# A helical minibinder against Sediminicola dihydroorotase

The starting design is an 82-residue minibinder that rests its second and third helices against dihydroorotase from Sediminicola. Every structure here is a model, so each effect on binding is a prediction rather than a measurement.

Target sequence: MRTFLFAIFLFCSTNAAMAQKNDIQISKGSIYKISEPTGHTYKHIDFPRRNIIIKRGAIANYNSLVGMDIVVKELIMNADGSTTAIIARKDGRPFFRFYPTVEANLEKALAIGELKKS

Starting binder: SIRRALRPFIERLEEALEEIRERRRRGDPYTEEEFEELIDELFEEYHEIMDEEGFDDDSEEYDELLDEIQDVLEEMENIVYQ

This is the structural model for those sequences.
């Protein structure tokens, strides 16, 4: 009967799944913290370019993002198996005065250190 | 040229930054509300200049001016939101 194997699987899967799910499982409503960009701007969080932000009427201070909490609003599975997240600030304010959400590759942003778990 | 058109604006930015610094030094810092009003006024002027001339915003000269403008704006923001 599968009950014994299911119990062993569940115990092992729970430990591995919890670790794996904590590392790679992304769901709507998940909260992360913006960390340091890997260059002059973020590689895996699609903030608008500096000149676009300025033209709209805002200050393009990417360092001001560090420490900001964000929440996953939606998830989009790409054809290549990657996931695009629609993220917003947890406090409800828009990014750079005008951008309520931006797109991010959360897996890559987490891997490179641009996002971290809260 | 775009640099000549934006020079008075950049000078205004530098004057505003010094005022923000001075108020902080004397214990009367800009409030967030005052800063937002200032930013609205500054960008209104900026947009008027850029709209009037239709400048090429792909040029290296414009990119250099953006760096100058953003450096001043970022310093203002960092002081106000400390």
């Amino acid at each position: 009967m599968r009950t014994f194997l299911f119990a062993i699987f569940l115990f092992c899967s729970t430990n591995a799944a919890m670790a794996q799910k904590n590392d790679i499982q992304i769901s709507k409503g998940s909260i992360y913290k913006i960390s340091e960009p890997t260059g002059h701007t973020y590689k895996h969080i699609d903030f608008p370019r500096r000149n676009i932000i300025i033209k709209r009427g805002a200050i393009a201070n990417y360092n001001s993002l560090v420490g900001m909490d964000i929440v996953v609003k939606e998830l989009i599975m790409n054809a290549d198996g990657s996931t695009t997240a629609i993220i917003a600030r947890k406090d409800g304010r828009p990014f750079f005065r005008f951008y309520p959400t931006v797109e991010a590759n959360l897996e890559k942003a987490l891997a490179i250190g641009e996002l971290k778990k809260s | 040229s775009i640099r000549r058109a934006l020079r008075p604006f950049i000078e205004r930015l530098e004057e505003a930054l010094e005022e923000i610094r001075e108020r902080r030094r004397r214990g009367d810092p800009y409030t967030e509300e005052e800063f937002e009003e200032l930013i609205d006024e500054l960008f209104e002027e900026y947009h008027e200049i850029m709209d009037e001339e239709g400048f090429d915003d792909d040029s290296e000269e414009y990119d250099e001016l953006l760096d100058e403008i953003q450096d001043v704006l970022e310093e203002m923001e960092n002081i106000v939101y400390q």

The binder's Phe35, Ile39, Phe43, Leu66 and Leu73 cover a largely nonpolar patch of the target formed by Ile54 and the loop from Gly57 to Ala60. Around it, acidic binder residues form salt bridges with the target's Arg50, Lys55 and Arg97. All mutations are in the binder, and each design is compared with the baseline, the best design up to that point.

## Around the target's Ile59 and Ala60

Is Glu77Asp expected to let the binder engage the target more strongly?

Yes, more strongly. Glu77, on helix 3, packs against the target's Ile59 and hydrogen-bonds to its Asn61. Aspartate keeps both contacts and also packs against Asn61, perhaps making a closer fit. This design becomes the baseline.

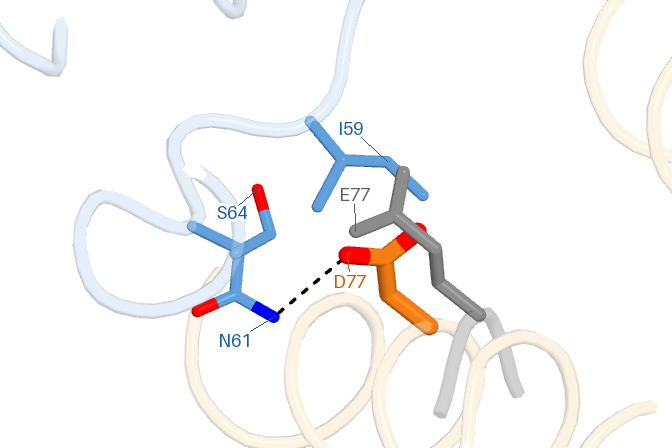
Glu77Asp beside the target's Ile59, Asn61 and Ser64, with the old side chain gray, the new one orange and target residues blue. The close-ups each come from a single predicted structure, whose polar contacts are dashed; the discussion ignores those that don't recur across predictions.

Does Ile39Val strengthen predicted binding?

No, it stays about the same. Ile39, on helix 2, rests on the target's Ile59, while valine, one carbon smaller, only grazes Ile59 and Arg97. That lost packing seems to matter little. The baseline keeps isoleucine.

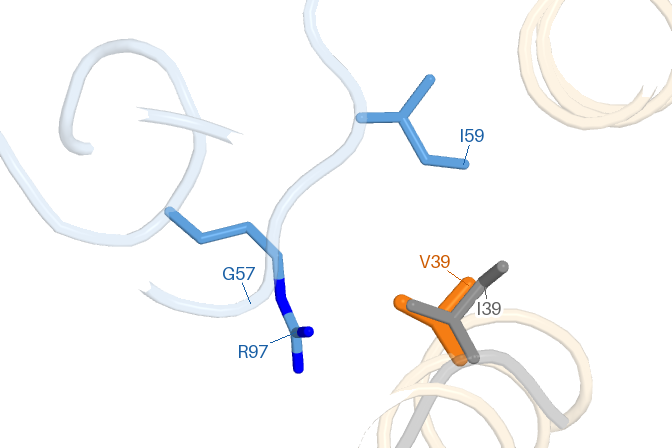
Ile39Val with the target's Gly57, Ile59 and Arg97.

If we introduce Ala16Ile and Gln70Asn, should we expect the binder to improve?

Yes, a large improvement is expected. Position 16, on helix 1, has no lasting target contact either way. On helix 3, the shorter Asn70 keeps glutamine's packing on the target's Arg50, Ile54 and Ala60, and its hydrogen bond to the Ala60 backbone. The binder's Asp57 stops packing on the target's Lys55. These contacts do not explain the gain, and neither mutation can take sole credit. Both join the baseline.

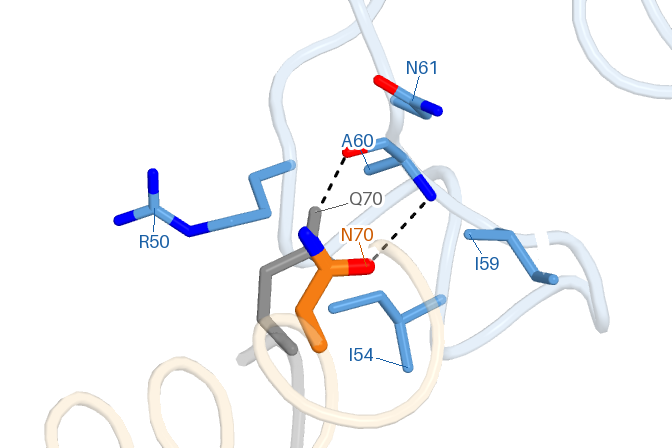
Gln70Asn with the target's Arg50, Ile54 and Ala60.

## Helix 2 over the nonpolar patch

Does Phe43Ile make the modeled binder stickier?

No, far less sticky. Phe43 lies across the target's Ile54, Gly57 and Ala58, and with isoleucine the binder cannot be placed reliably. Being hydrophobic is apparently not enough: a broad, flat ring probably covers this surface better than a branched chain. Phe43 stays.

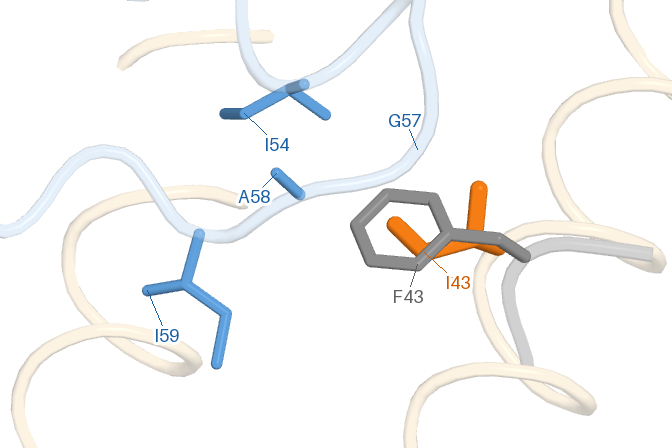
Phe43Ile with the target's Ile54, Gly57, Ala58 and Ile59.

Is the design with Phe43Glu and Glu74Gln predicted to improve on the baseline?

No, it is a large step backward. The binding pose is again uncertain, so the new contacts are unknown. The mutations replace the ring with a charge and neutralize Glu74, which packs on the target's Asn61. Losing the ring is the likely cause, given the previous design, though Glu74Gln may contribute. Neither is kept.

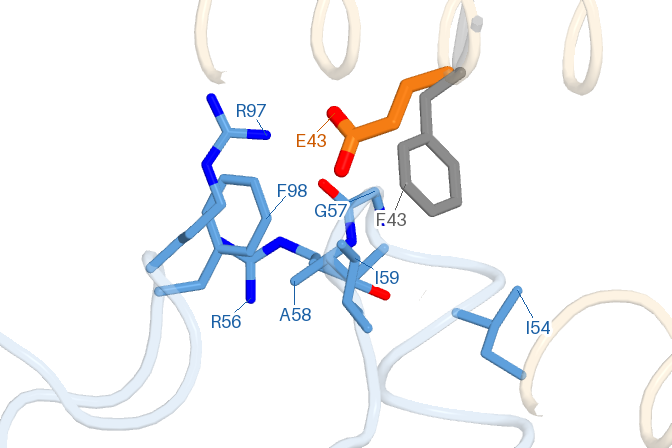
Phe43Glu, laid onto the earlier design's pose, with the target's Ile54, Gly57, Ala58 and Ile59.

## The rim near the target's Asn61 and Lys55

Does Asp77Gln leave the target more firmly bound in the model?

Yes, more firmly. Like aspartate, glutamine packs on the target's Ile59 and hydrogen-bonds to Asn61. Elsewhere, the target's Lys55 gains a backbone hydrogen bond with the binder's Asp57 and packing from Leu66. A neutral amide may suit the edge of a nonpolar patch better than either acid. Gln77 enters the baseline.

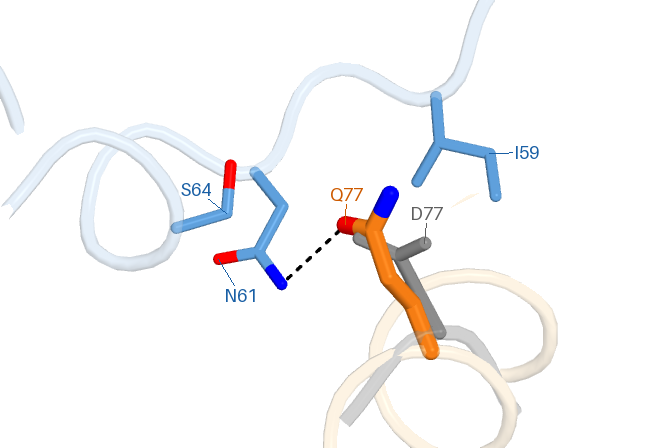
Asp77Gln with the target's Ile59, Asn61 and Ser64.

Are Ile39Leu and Asp58Trp expected to let the binder engage more strongly?

No, less strongly. Leucine still packs on the target's Ile59, which the binder's Glu74 now also touches. In the binder's loop, Trp58 reaches the target's Lys55, where aspartate had no lasting contact. The added contacts do not explain the decline, and both mutations are dropped.

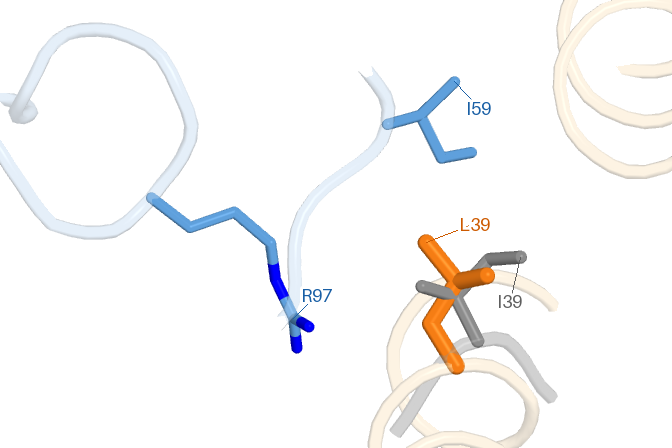
Ile39Leu with the target's Ile59 and Arg97.

## Helix 3 along the target's loop

Do Tyr46Phe, Asn70His and Glu74Arg strengthen predicted binding?

No, it gets much weaker. Phe46 loses tyrosine's faint contact with the target's Ile54 and Lys55. His70 keeps asparagine's contacts and adds the target's Ile59, while Arg74 stays on Asn61 but leaves Ala60. The binder's Asp71 loses its salt bridge to the target's Arg50. A positive charge near that arginine may be unfavorable, as may a ring at position 70. The baseline stands.

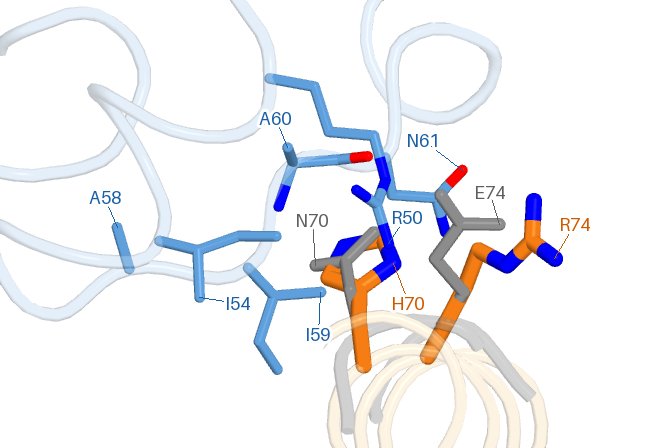
Asn70His and Glu74Arg with the target's Arg50, Ile54, Ile59, Ala60 and Asn61.

Should we expect an improvement from Asn70Gln and Gln77Glu?

No, expect a large decline. Both restore starting residues. Gln70 keeps its backbone hydrogen bond but no longer packs on the target's Arg50 or Ala60, and Glu77 makes the same contacts as glutamine. The binder's Asp57 and Tyr62 lose contacts with the target's Lys55, and Asp63 loses its hydrogen bond to Asn51. New contacts with the target's Arg93 and Arg50 evidently do not compensate. The result fits a preference for Asn70 and Gln77 without separating them, and both stay.

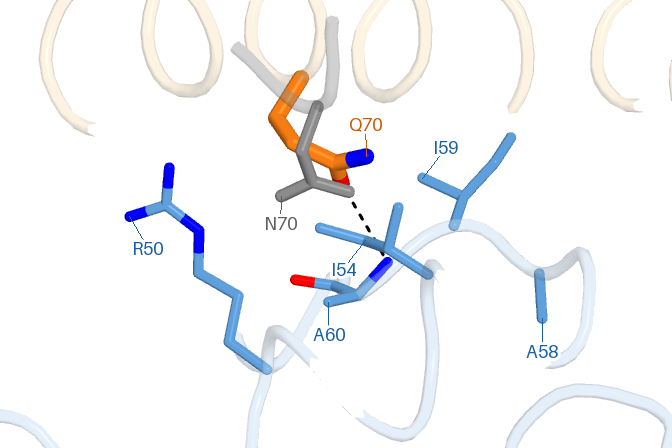
Asn70Gln with the target's Arg50, Ile54 and Ala60.

## The target's Lys55 and its surroundings

Do His47Phe and Glu74Asp make the modeled binder stickier?

No, far less sticky. On helix 2, Phe47 trades histidine's hydrogen bond to the target's Lys55 backbone for packing on Lys55 and Gly57. Asp74 leaves the target's Ala60 and hydrogen-bonds to Asn61, while the binder's Gln77 loses its own bond there, suggesting competition for one partner. The pair is set aside.

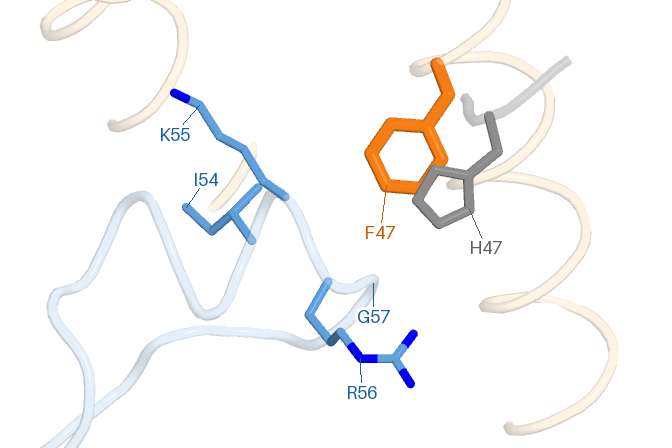
His47Phe with the target's Ile54, Lys55, Arg56 and Gly57.

Is His47Phe alone predicted to be an improvement?

No, it is roughly equal. The ring again packs on the target's Lys55 and Gly57, apparently offsetting the lost hydrogen bond. This points to Glu74Asp as the source of the previous decline, at least alongside Phe47. The baseline is unchanged.

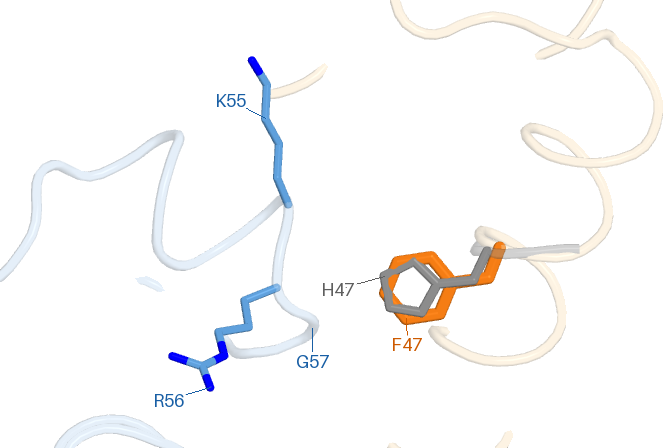
His47Phe with the target's Lys55, Arg56 and Gly57.

Do Tyr62Phe and Asn70His leave the target more firmly bound in the model?

No, much less firmly. On helix 3, Phe62 only brushes the target's Lys55, which tyrosine packs against. His70 adds a hydrogen bond to the target's Arg50 and packing on Ile59, but the binder's Phe43 loses Ile54, and Asp63 and Leu66 lose Asn51. Histidine's bulk may disturb neighboring contacts, though it is not tested alone. Neither mutation is kept.

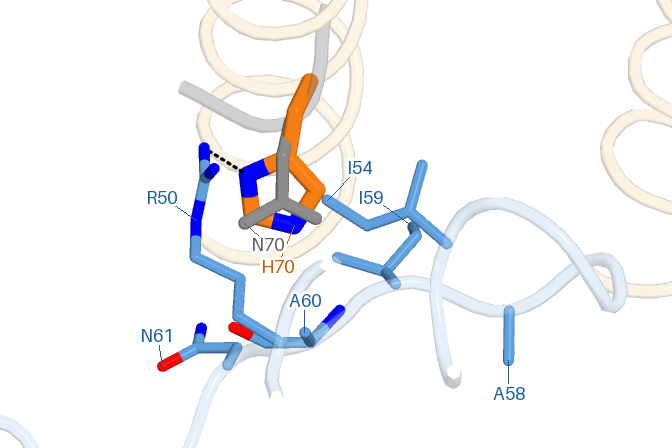
Asn70His with the target's Arg50, Ile54, Ile59 and Ala60.

Are Ile39Gln, Tyr62Trp and Leu66Asn expected to give stronger engagement?

No, about as strong. Gln39 still packs on the target's Ile59, and Trp62 on its Lys55. Asn66 keeps the target's Ile54 but gives up leucine's contacts with Asn51 and Lys55, while the binder's Phe43 gains Ile59. These positions seem tolerant, unless gains and losses cancel. The baseline holds.

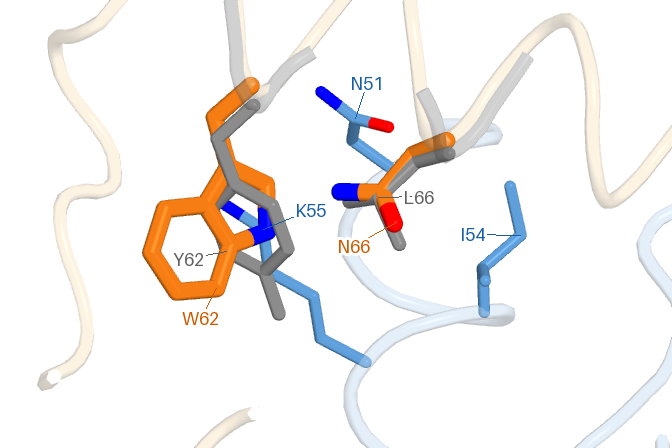
Leu66Asn and Tyr62Trp with the target's Asn51, Ile54 and Lys55.

Do Glu32Asp, Tyr46Ile and His47Phe strengthen predicted binding?

Yes, they do. On helix 2, Asp32 forms a salt bridge with the target's Arg93, where glutamate had no lasting contact. Ile46 gives up tyrosine's light touch on the target, and Phe47 packs on Lys55 and Gly57 in place of the hydrogen bond. The binder's Asp63 now pairs with the target's Lys55, though it and Leu66 lose Asn51. Since His47Phe alone changes little, the new salt bridges are a plausible explanation. All three mutations enter the baseline.

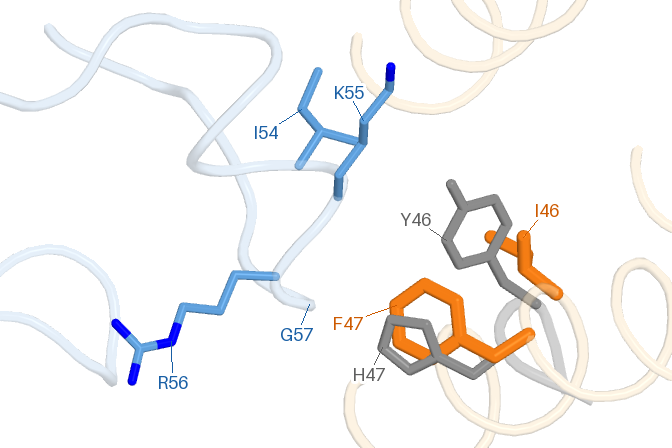
His47Phe and Tyr46Ile with the target's Ile54, Lys55 and Gly57.

## Helix 3 and the target's Arg50

If we introduce Asn70Tyr and Gln77Trp, should we expect an improvement?

No, expect a large decline. Tyr70 keeps the bond to the target's Ala60 backbone but shifts its packing from Ala60 to Arg50 and Ile59, retaining Ile54. Trp77 packs on the target's Ile59 and Ser64 but loses the hydrogen bond to Asn61. The binder also loses the Glu36 and Asp71 salt bridges and Leu73's contact with Ile59, suggesting that the large rings crowd the interface. Both are discarded.

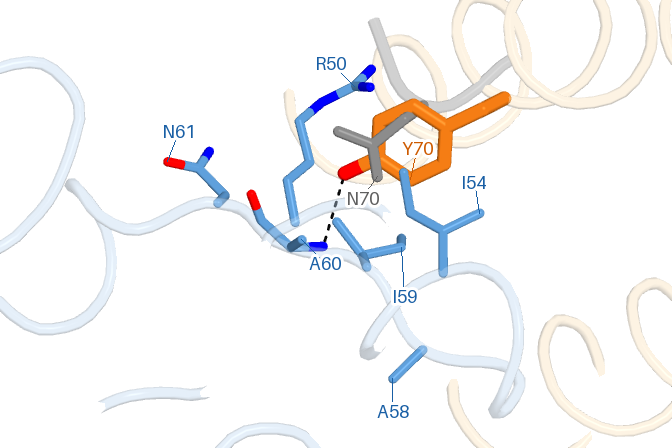
Asn70Tyr with the target's Arg50, Ile54, Ile59 and Ala60.

Do Leu66Phe, Asp67Gln and Asp71Ser make the modeled binder stickier?

No, less sticky. Phe66 packs on the target's Ile54 and Lys55 as leucine does, and the binder's Phe47 gains the target's Arg56. However, both aspartates had salt bridges to the target's Arg50, and their neutral replacements make no lasting contact. Losing those charge pairs is the likeliest cause. The baseline stays.

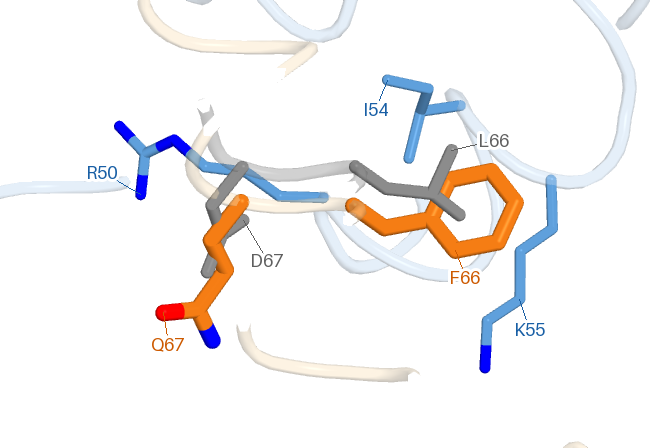
Leu66Phe and Asp67Gln with the target's Arg50, Ile54 and Lys55.

## What this target wants

The best design carries Ala16Ile, Glu32Asp, Tyr46Ile, His47Phe, Gln70Asn and Glu77Gln. It is predicted to bind far better than the start, with a confidently modeled interface.

Final binder: SIRRALRPFIERLEEILEEIRERRRRGDPYTDEEFEELIDELFEEIFEIMDEEGFDDDSEEYDELLDEINDVLEEMQNIVYQ

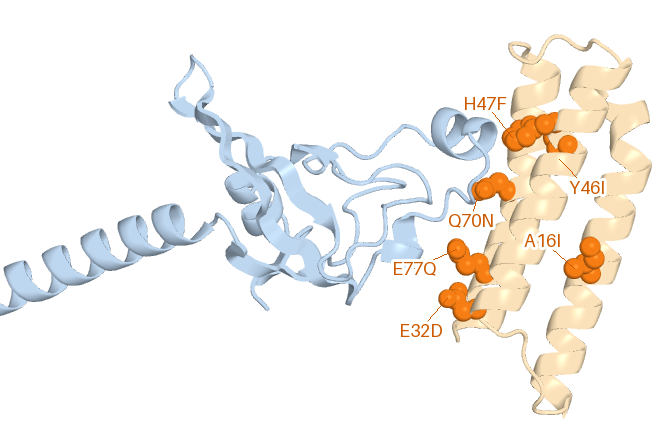
The final complex, with the target pale blue, the binder pale orange and side chains that differ from the start as orange spheres.

The predictions favor a nonpolar center, with the binder's Phe43 over the target's Ile54, Gly57 and Ala58, and with Phe35, Ile39 and Leu73 around its Ile59. Beside this, they favor two amides: Asn70 bonding to the target's Ala60 backbone and Gln77 to its Asn61. They also favor an acidic rim, where the binder's Asp32 meets Arg93, Glu36 and Asp40 meet Arg97, Asp63 meets Lys55, and Asp67, Asp71 and Glu74 meet Arg50. Binder positions 39, 47, 62 and 66 appear more flexible.

The predictions argue against removing the ring of Phe43 and, with less certainty because these mutations come in combinations, against rings at binder positions 70 and 77, replacing Glu74, or neutralizing the acids that face the target's Arg50.